# Mutating a nanobody against S-adenosylmethionine decarboxylase

Our starting design is a 121-residue nanobody set against a helix and the neighboring loop and strand of S-adenosylmethionine decarboxylase proenzyme from the Parcubacteria group. All structures and binding outcomes here are computed, not measured.

Target: MKKKFTKTHHIIFDAFDCNKKFLNDEKFILEILFEIPKIIKMRILSGPNLVRDYDKINPGITGFAIIDKSHISIHTFVKTREIYIDVFSCQKFDYQKIKKYLFSKLKVKPEKVETLEIKYPWEK

Starting binder: QVQLQESGGGLVQAGGSLRLSCAASGTIFEILYMGWYRQAPGKEREFVAAILGNGLKYYADSVKGRFTISRDNAKNTVYLQMNSLKPEDTAVYYCAVLIKPLRTGELYQYWGQGTQVTVSS

The two are predicted to dock like this:
Amino acid sequence: MKKKFTKTHHIIFDAFDCNKKFLNDEKFILEILFEIPKIIKMRILSGPNLVRDYDKINPGITGFAIIDKSHISIHTFVKTREIYIDVFSCQKFDYQKIKKYLFSKLKVKPEKVETLEIKYPWEK
Amino acid sequence: QVQLQESGGGLVQAGGSLRLSCAASGTIFEILYMGWYRQAPGKEREFVAAILGNGLKYYADSVKGRFTISRDNAKNTVYLQMNSLKPEDTAVYYCAVLIKPLRTGELYQYWGQGTQVTVSS
């Protein structure tokens, strides 16, 4: 008998050497926040919302959406050309569809991406 | 300082149509998106549709093919044409906008007061 914990599903998609124009474009980030819920067939419950980080050294955009039992977060760092995307849910979703979408959307090469499917300790 | 004025709600029979509008007024430099949420009694508020500043449109699966979002840029007004209405579309519909003032660059989200849509069977 295993302990009764909520099963969670979490992917990380971190991309490097991205196009600075994409990373600094609020509409581009909003498109991702609207599209991922469609891909995984979950409703948006709050947001999407964005905040700009006006750091003189490495400005960027932070975006967030609350979806069915879940959330999506995005952070960009424009000068260092980085984007960090998290999709977390208590409902199972298709990791490969999200990855395929993000590779196509960001136009990044696989060697410039770190993607992880997080395994929590209670999931052995 | 942005104010949202919603209109167009009401009572309609199933299969009918309504057109909601939401006009944004005040000091607005750039609208990143305008859209609609809805909330039925006892349910979570849920996304319905949005139109981004670049013209791209997004719809919840439950309304796709029945609802059409559009925007009049000259009036800063978004419209939701709701066709083939069903009793499950009964809800308070809220306008939502995400704004970027040109001077500060900070992003602000505004919500309307809501307009009731009731679809009778």

Numbering runs sequentially along each chain, without an antibody scheme. The binder's Y33, F47, A50, L52 and Y58 surround F34 on the target helix. Its framework meets the target loop around R43 and I44, while CDR3 reaches the target's E26 and L50.

Each variant is built on and compared with the best design so far, the template. Mutated residues belong to the binder, and their contact partners to the target.

## L98->M

L98 in CDR3 rests against L30 and L50. If methionine replaces it, predicted binding stays about the same, and the template stands. M98 touches L30 and N49, apparently an even trade of hydrophobic side chains.

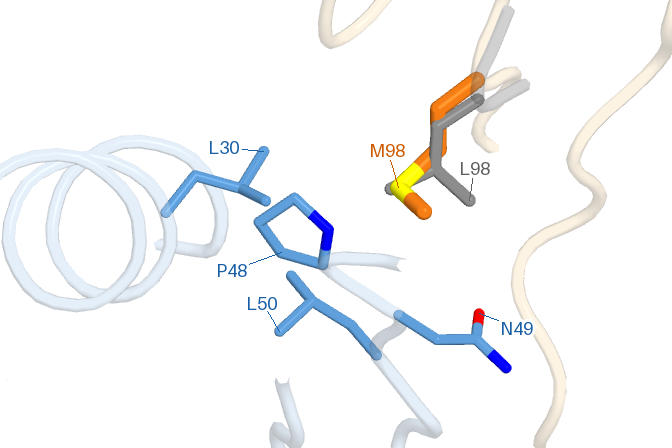
L98->M, with the old side chain gray, the new one orange and target L30, N49 and L50 blue. Throughout, dashed lines are the polar contacts of just the one model drawn; a bond that most other predictions lack is treated as absent in the text.

## Y58->L

Y58 in CDR2 lies against F34 and E35. As long as leucine sits here, the binder is predicted to fall far short of the template. No reliable pose emerges, but leucine plausibly cannot replace the ring's broad surface.

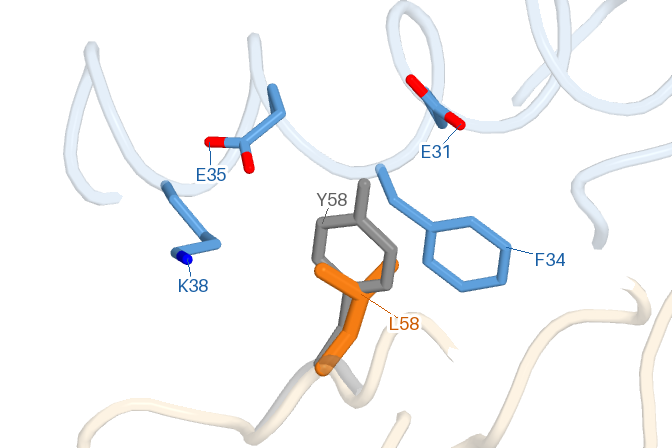
Y58->L overlaid on the template's pose, near target F34 and E35.

## L56->K

L56 in CDR2 leans on E31. With lysine, the binder may well bind more avidly, the prediction says, and this becomes the template.

K56 keeps that contact and forms a salt bridge with E35, while binder Q109 gains a hydrogen bond to N49. A positive charge probably suits this acidic stretch of helix, despite the target's nearby K105.

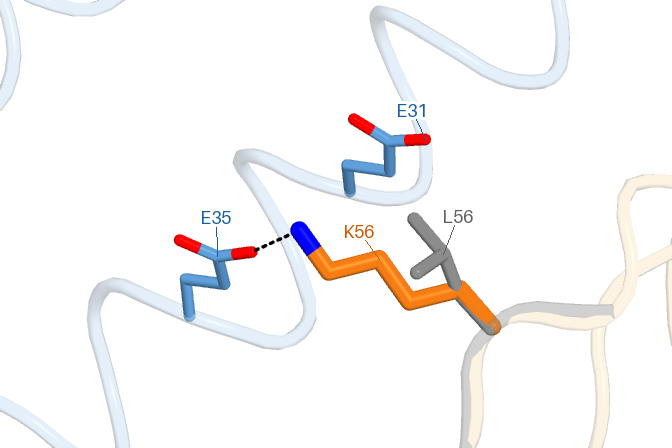
L56->K beside target E31 and E35.

## N54->F + Y58->K

N54 in CDR2 touches K27 and hydrogen-bonds to E31; Y58 covers E31, F34 and E35, hydrogen-bonding to the last. Evaluated together, the mutations badly hurt predicted binding. The pose is uncertain, and losing either a polar contact or the ring could be responsible.

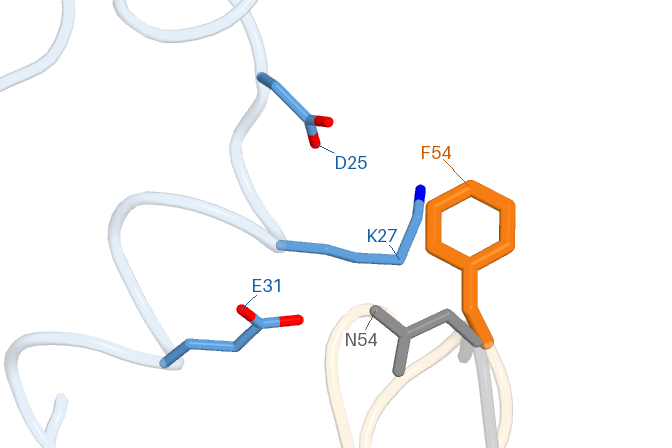
N54->F overlaid on the template's pose, near target D25, K27 and E31.

## Y58->H + K100->N

Y58 sits on the helix, and K100 in CDR3 makes a salt bridge with E26. With both replaced, the binder's modelled hold loosens sharply.

H58 still touches F34 and hydrogen-bonds to E35, but N100 has no lasting partner. The smaller ring and the missing salt bridge may both contribute.

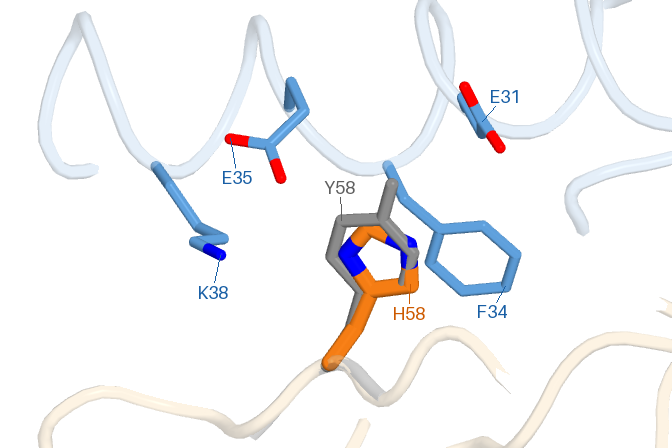
Y58->H beside target E31, F34 and E35.

## G53->A + L98->K

G53 in CDR2 grazes K27, and L98 contacts L30. This pair is predicted to weaken binding greatly. There is no dependable pose to inspect, though burying a charge beside L30 is a reasonable suspect where uncharged methionine is tolerated.

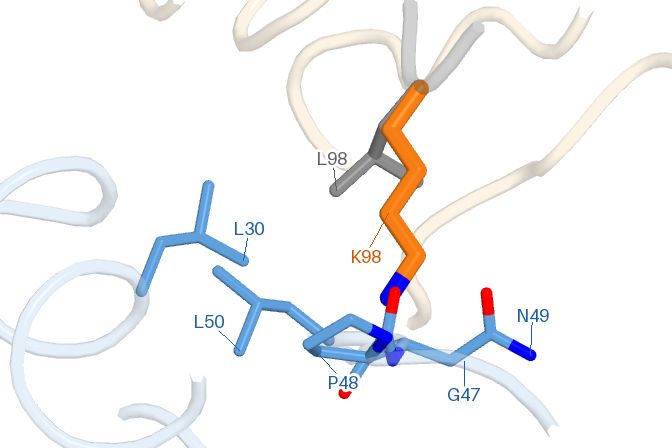
L98->K overlaid on the template's pose, near target L30 and L50.

## G53->S + L107->Y

G53 only brushes K27, while L107 in CDR3 rests on L50. If both mutations are introduced, predicted binding improves, giving a new template.

S53 still just brushes K27. Y107 spreads across E26, L50, V51 and R52 and hydrogen-bonds to E26 and R52, although binder Q109 loses its bond to N49. A ring with a polar tip seems suited to this mixed surface, but neither mutation is tested alone.

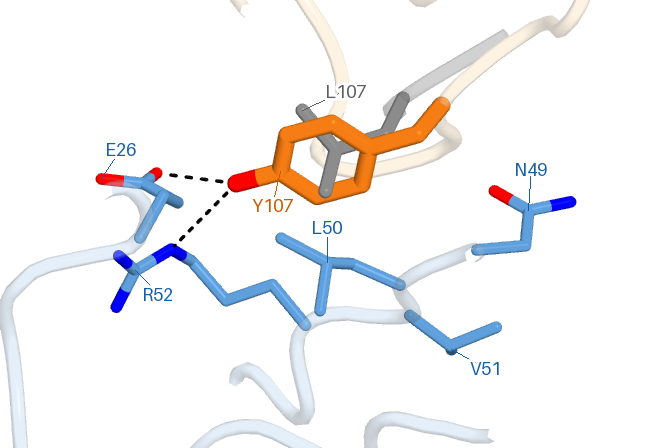
L107->Y among target E26, L50, V51 and R52.

## L32->F + Y58->D + Y107->F

L32 in CDR1 contacts E26 and L30, Y58 contacts F34 and E35, and Y107 bonds to E26 and R52. As long as it carries these three mutations, the binder is expected to trail the template badly.

F32 trades L30 for K27, F107 lacks the hydrogen bonds, and D58 pairs with K38 while still touching F34. That new salt bridge apparently cannot offset the combined losses.

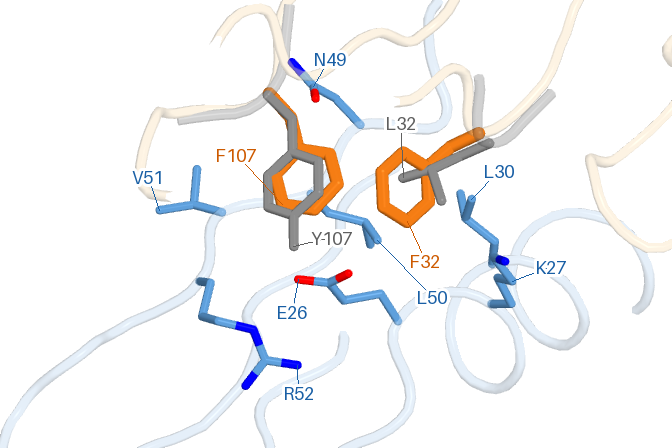
Y107->F and L32->F near target E26, K27, L30, L50 and R52.

## Y33->D

Y33 in CDR1 nestles against L30, F34 and P48 and hydrogen-bonds to the P48 backbone. With aspartate, the binder is expected to bind far less avidly. No convincing pose appears; a short, charged side chain probably fits this hydrophobic patch poorly.

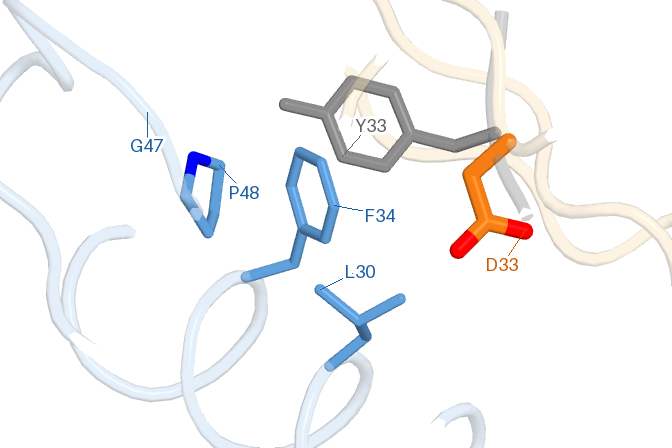
Y33->D overlaid on the template's pose, near target L30, F34 and P48.

## Y58->E + G105->A

Y58 covers F34 and E35, while G105 in CDR3 skims R52 and Y54. On evaluation, the pair hurts computed binding severely.

A105 touches Y54 and makes a backbone hydrogen bond with R52. E58 keeps F34 and pairs with K38, but sits near the similarly charged E35. Repulsion and the lost ring may outweigh the gains.

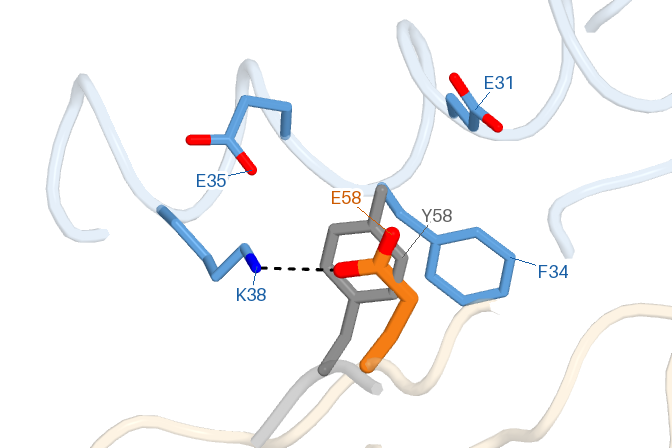
Y58->E beside target F34, E35 and K38.

## N54->S + L98->M + Y107->V

N54 meets K27 and E31, L98 touches L30, N49 and L50, and Y107 spans E26 and the strand. With all three mutated, the predicted hold becomes much looser.

S54 keeps only its bond to E31, M98 keeps leucine's partners, and V107 reaches only L50. Binder Y33 also loses P48. Since methionine alone made little difference earlier, the two shortened side chains are likelier causes.

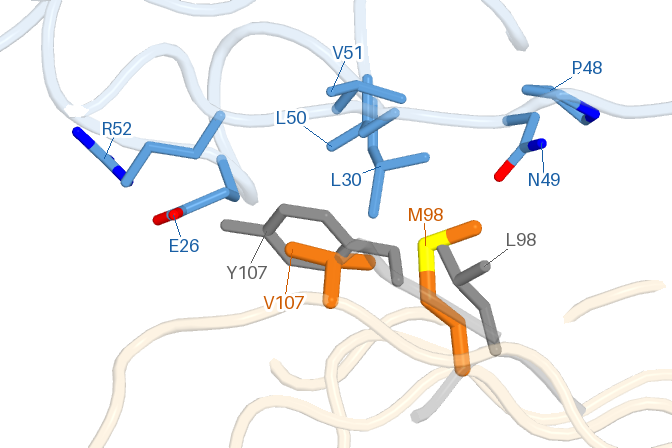
Y107->V and L98->M near target E26, L30, L50 and R52.

## L32->R

L32 lies against E26 and L30. Arginine here is predicted to weaken binding greatly. R32 forms a salt bridge with E26 but gives up L30, and binder Y107 loses its hydrogen bond to R52. The charge pair seems a poor exchange for the existing fit.

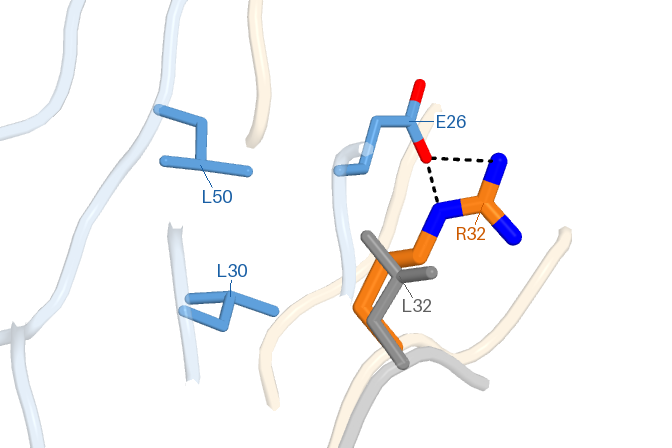
L32->R near target E26, L30 and L50.

## L32->V + A50->P + L52->F

L32 touches E26 and L30, while A50 and L52 in CDR2 meet F34. If all three mutations go in, predicted binding drops steeply.

V32 keeps only L30, P50 stays on F34, and F52 reaches K27, L30, E31 and F34. Meanwhile, binder Y33 and Y37 lose packing against the target loop. Proline or the bulkier ring may shift how the nanobody sits.

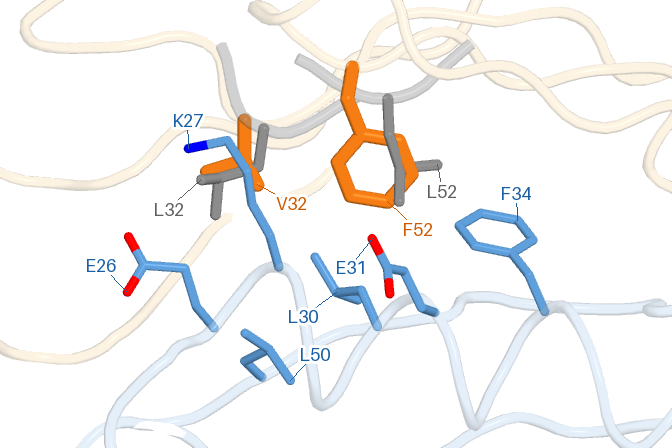
L52->F and L32->V near target E26, L30, E31 and F34.

## L52->S

L52 is part of the cluster around F34. With serine, the binder may well bind less avidly, according to the prediction. S52 makes no lasting contact, and binder N54 loses its bond to E31, suggesting that leucine both covers F34 and steadies its neighbors.

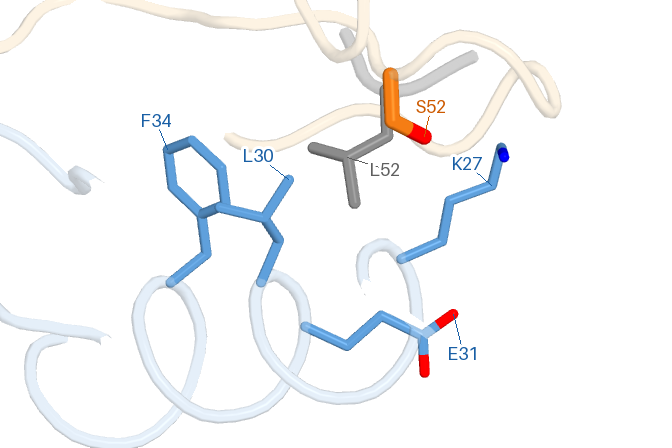
L52->S near target L30, E31 and F34.

## L32->I + K56->H

L32 contacts E26 and L30, and in this template K56 makes its salt bridge with E31. Evaluated as a pair, these mutations hurt predicted binding.

I32 touches only L30, and H56 offers E31 a hydrogen bond in place of the salt bridge. Either altered shape or reduced charge could account for the decline.

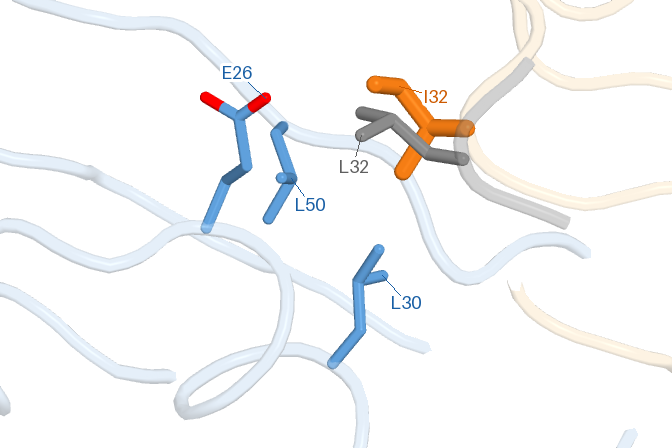
L32->I near target E26, L30 and L50.

## I28->G + P101->S + E106->Q

I28 in CDR1 and P101 and E106 in CDR3 have no persistent target contacts. With these mutations, the modelled hold tightens, and the variant becomes the template.

Q106 hydrogen-bonds to the R52 backbone, while G28 and S101 remain without steady partners. The new bond, the removed negative charge or changed loop flexibility might help, but their effects cannot be separated.

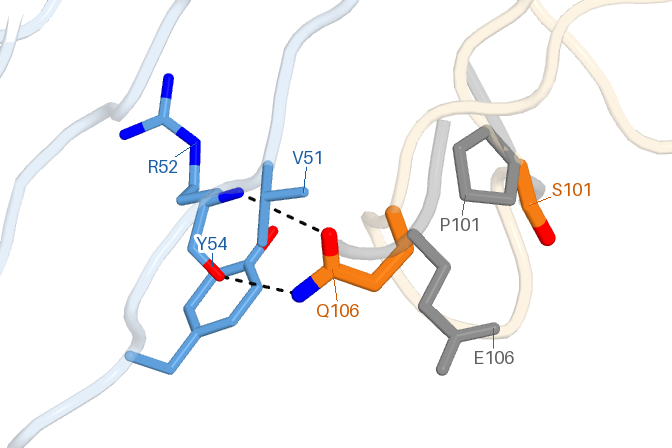
E106->Q and P101->S with target V51, R52 and Y54.

## I28->G + G53->S + L56->K + P101->S + E106->Q + L107->Y

The best design carries these six mutations. It is predicted to bind far better than the start, with a confidently modelled interface.

Final binder: QVQLQESGGGLVQAGGSLRLSCAASGTGFEILYMGWYRQAPGKEREFVAAILSNGKKYYADSVKGRFTISRDNAKNTVYLQMNSLKPEDTAVYYCAVLIKSLRTGQYYQYWGQGTQVTVSS

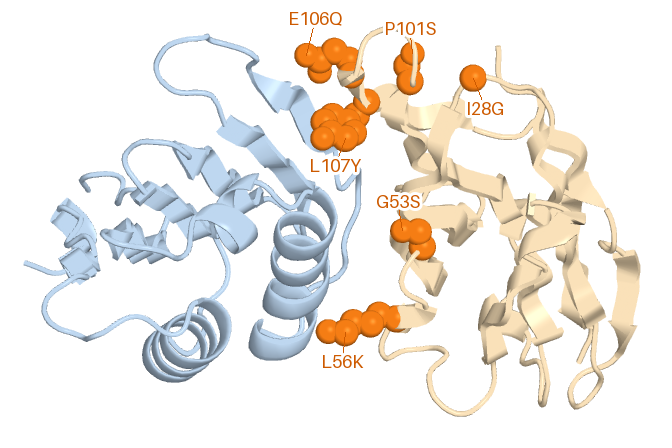
The final complex, with the target pale blue, the binder pale orange and side chains changed from the start as orange spheres.

## What this target wants

The predictions favor aromatic and hydrophobic cover over target L30 and F34: binder tyrosines at 33 and 58, leucines at 32 and 52, and leucine or methionine at 98. Every variant lacking Y58 fares far worse, though only the leucine swap isolates that position. Binder Y37, E44, E46 and F47 engage the target loop, but their importance is untested.

Around this core, the favored binder has K56 facing the acidic E31 and E35, N54 bonding to E31, and K100 pairing with E26. Its Y107 lies across the strand, and Q106 bonds to the R52 backbone. Apart from K56, the evidence for these comes from combined mutations.

The predictions argue against putting charges into the hydrophobic core, shrinking the side chains around target F34, or giving up close packing to gain a salt bridge.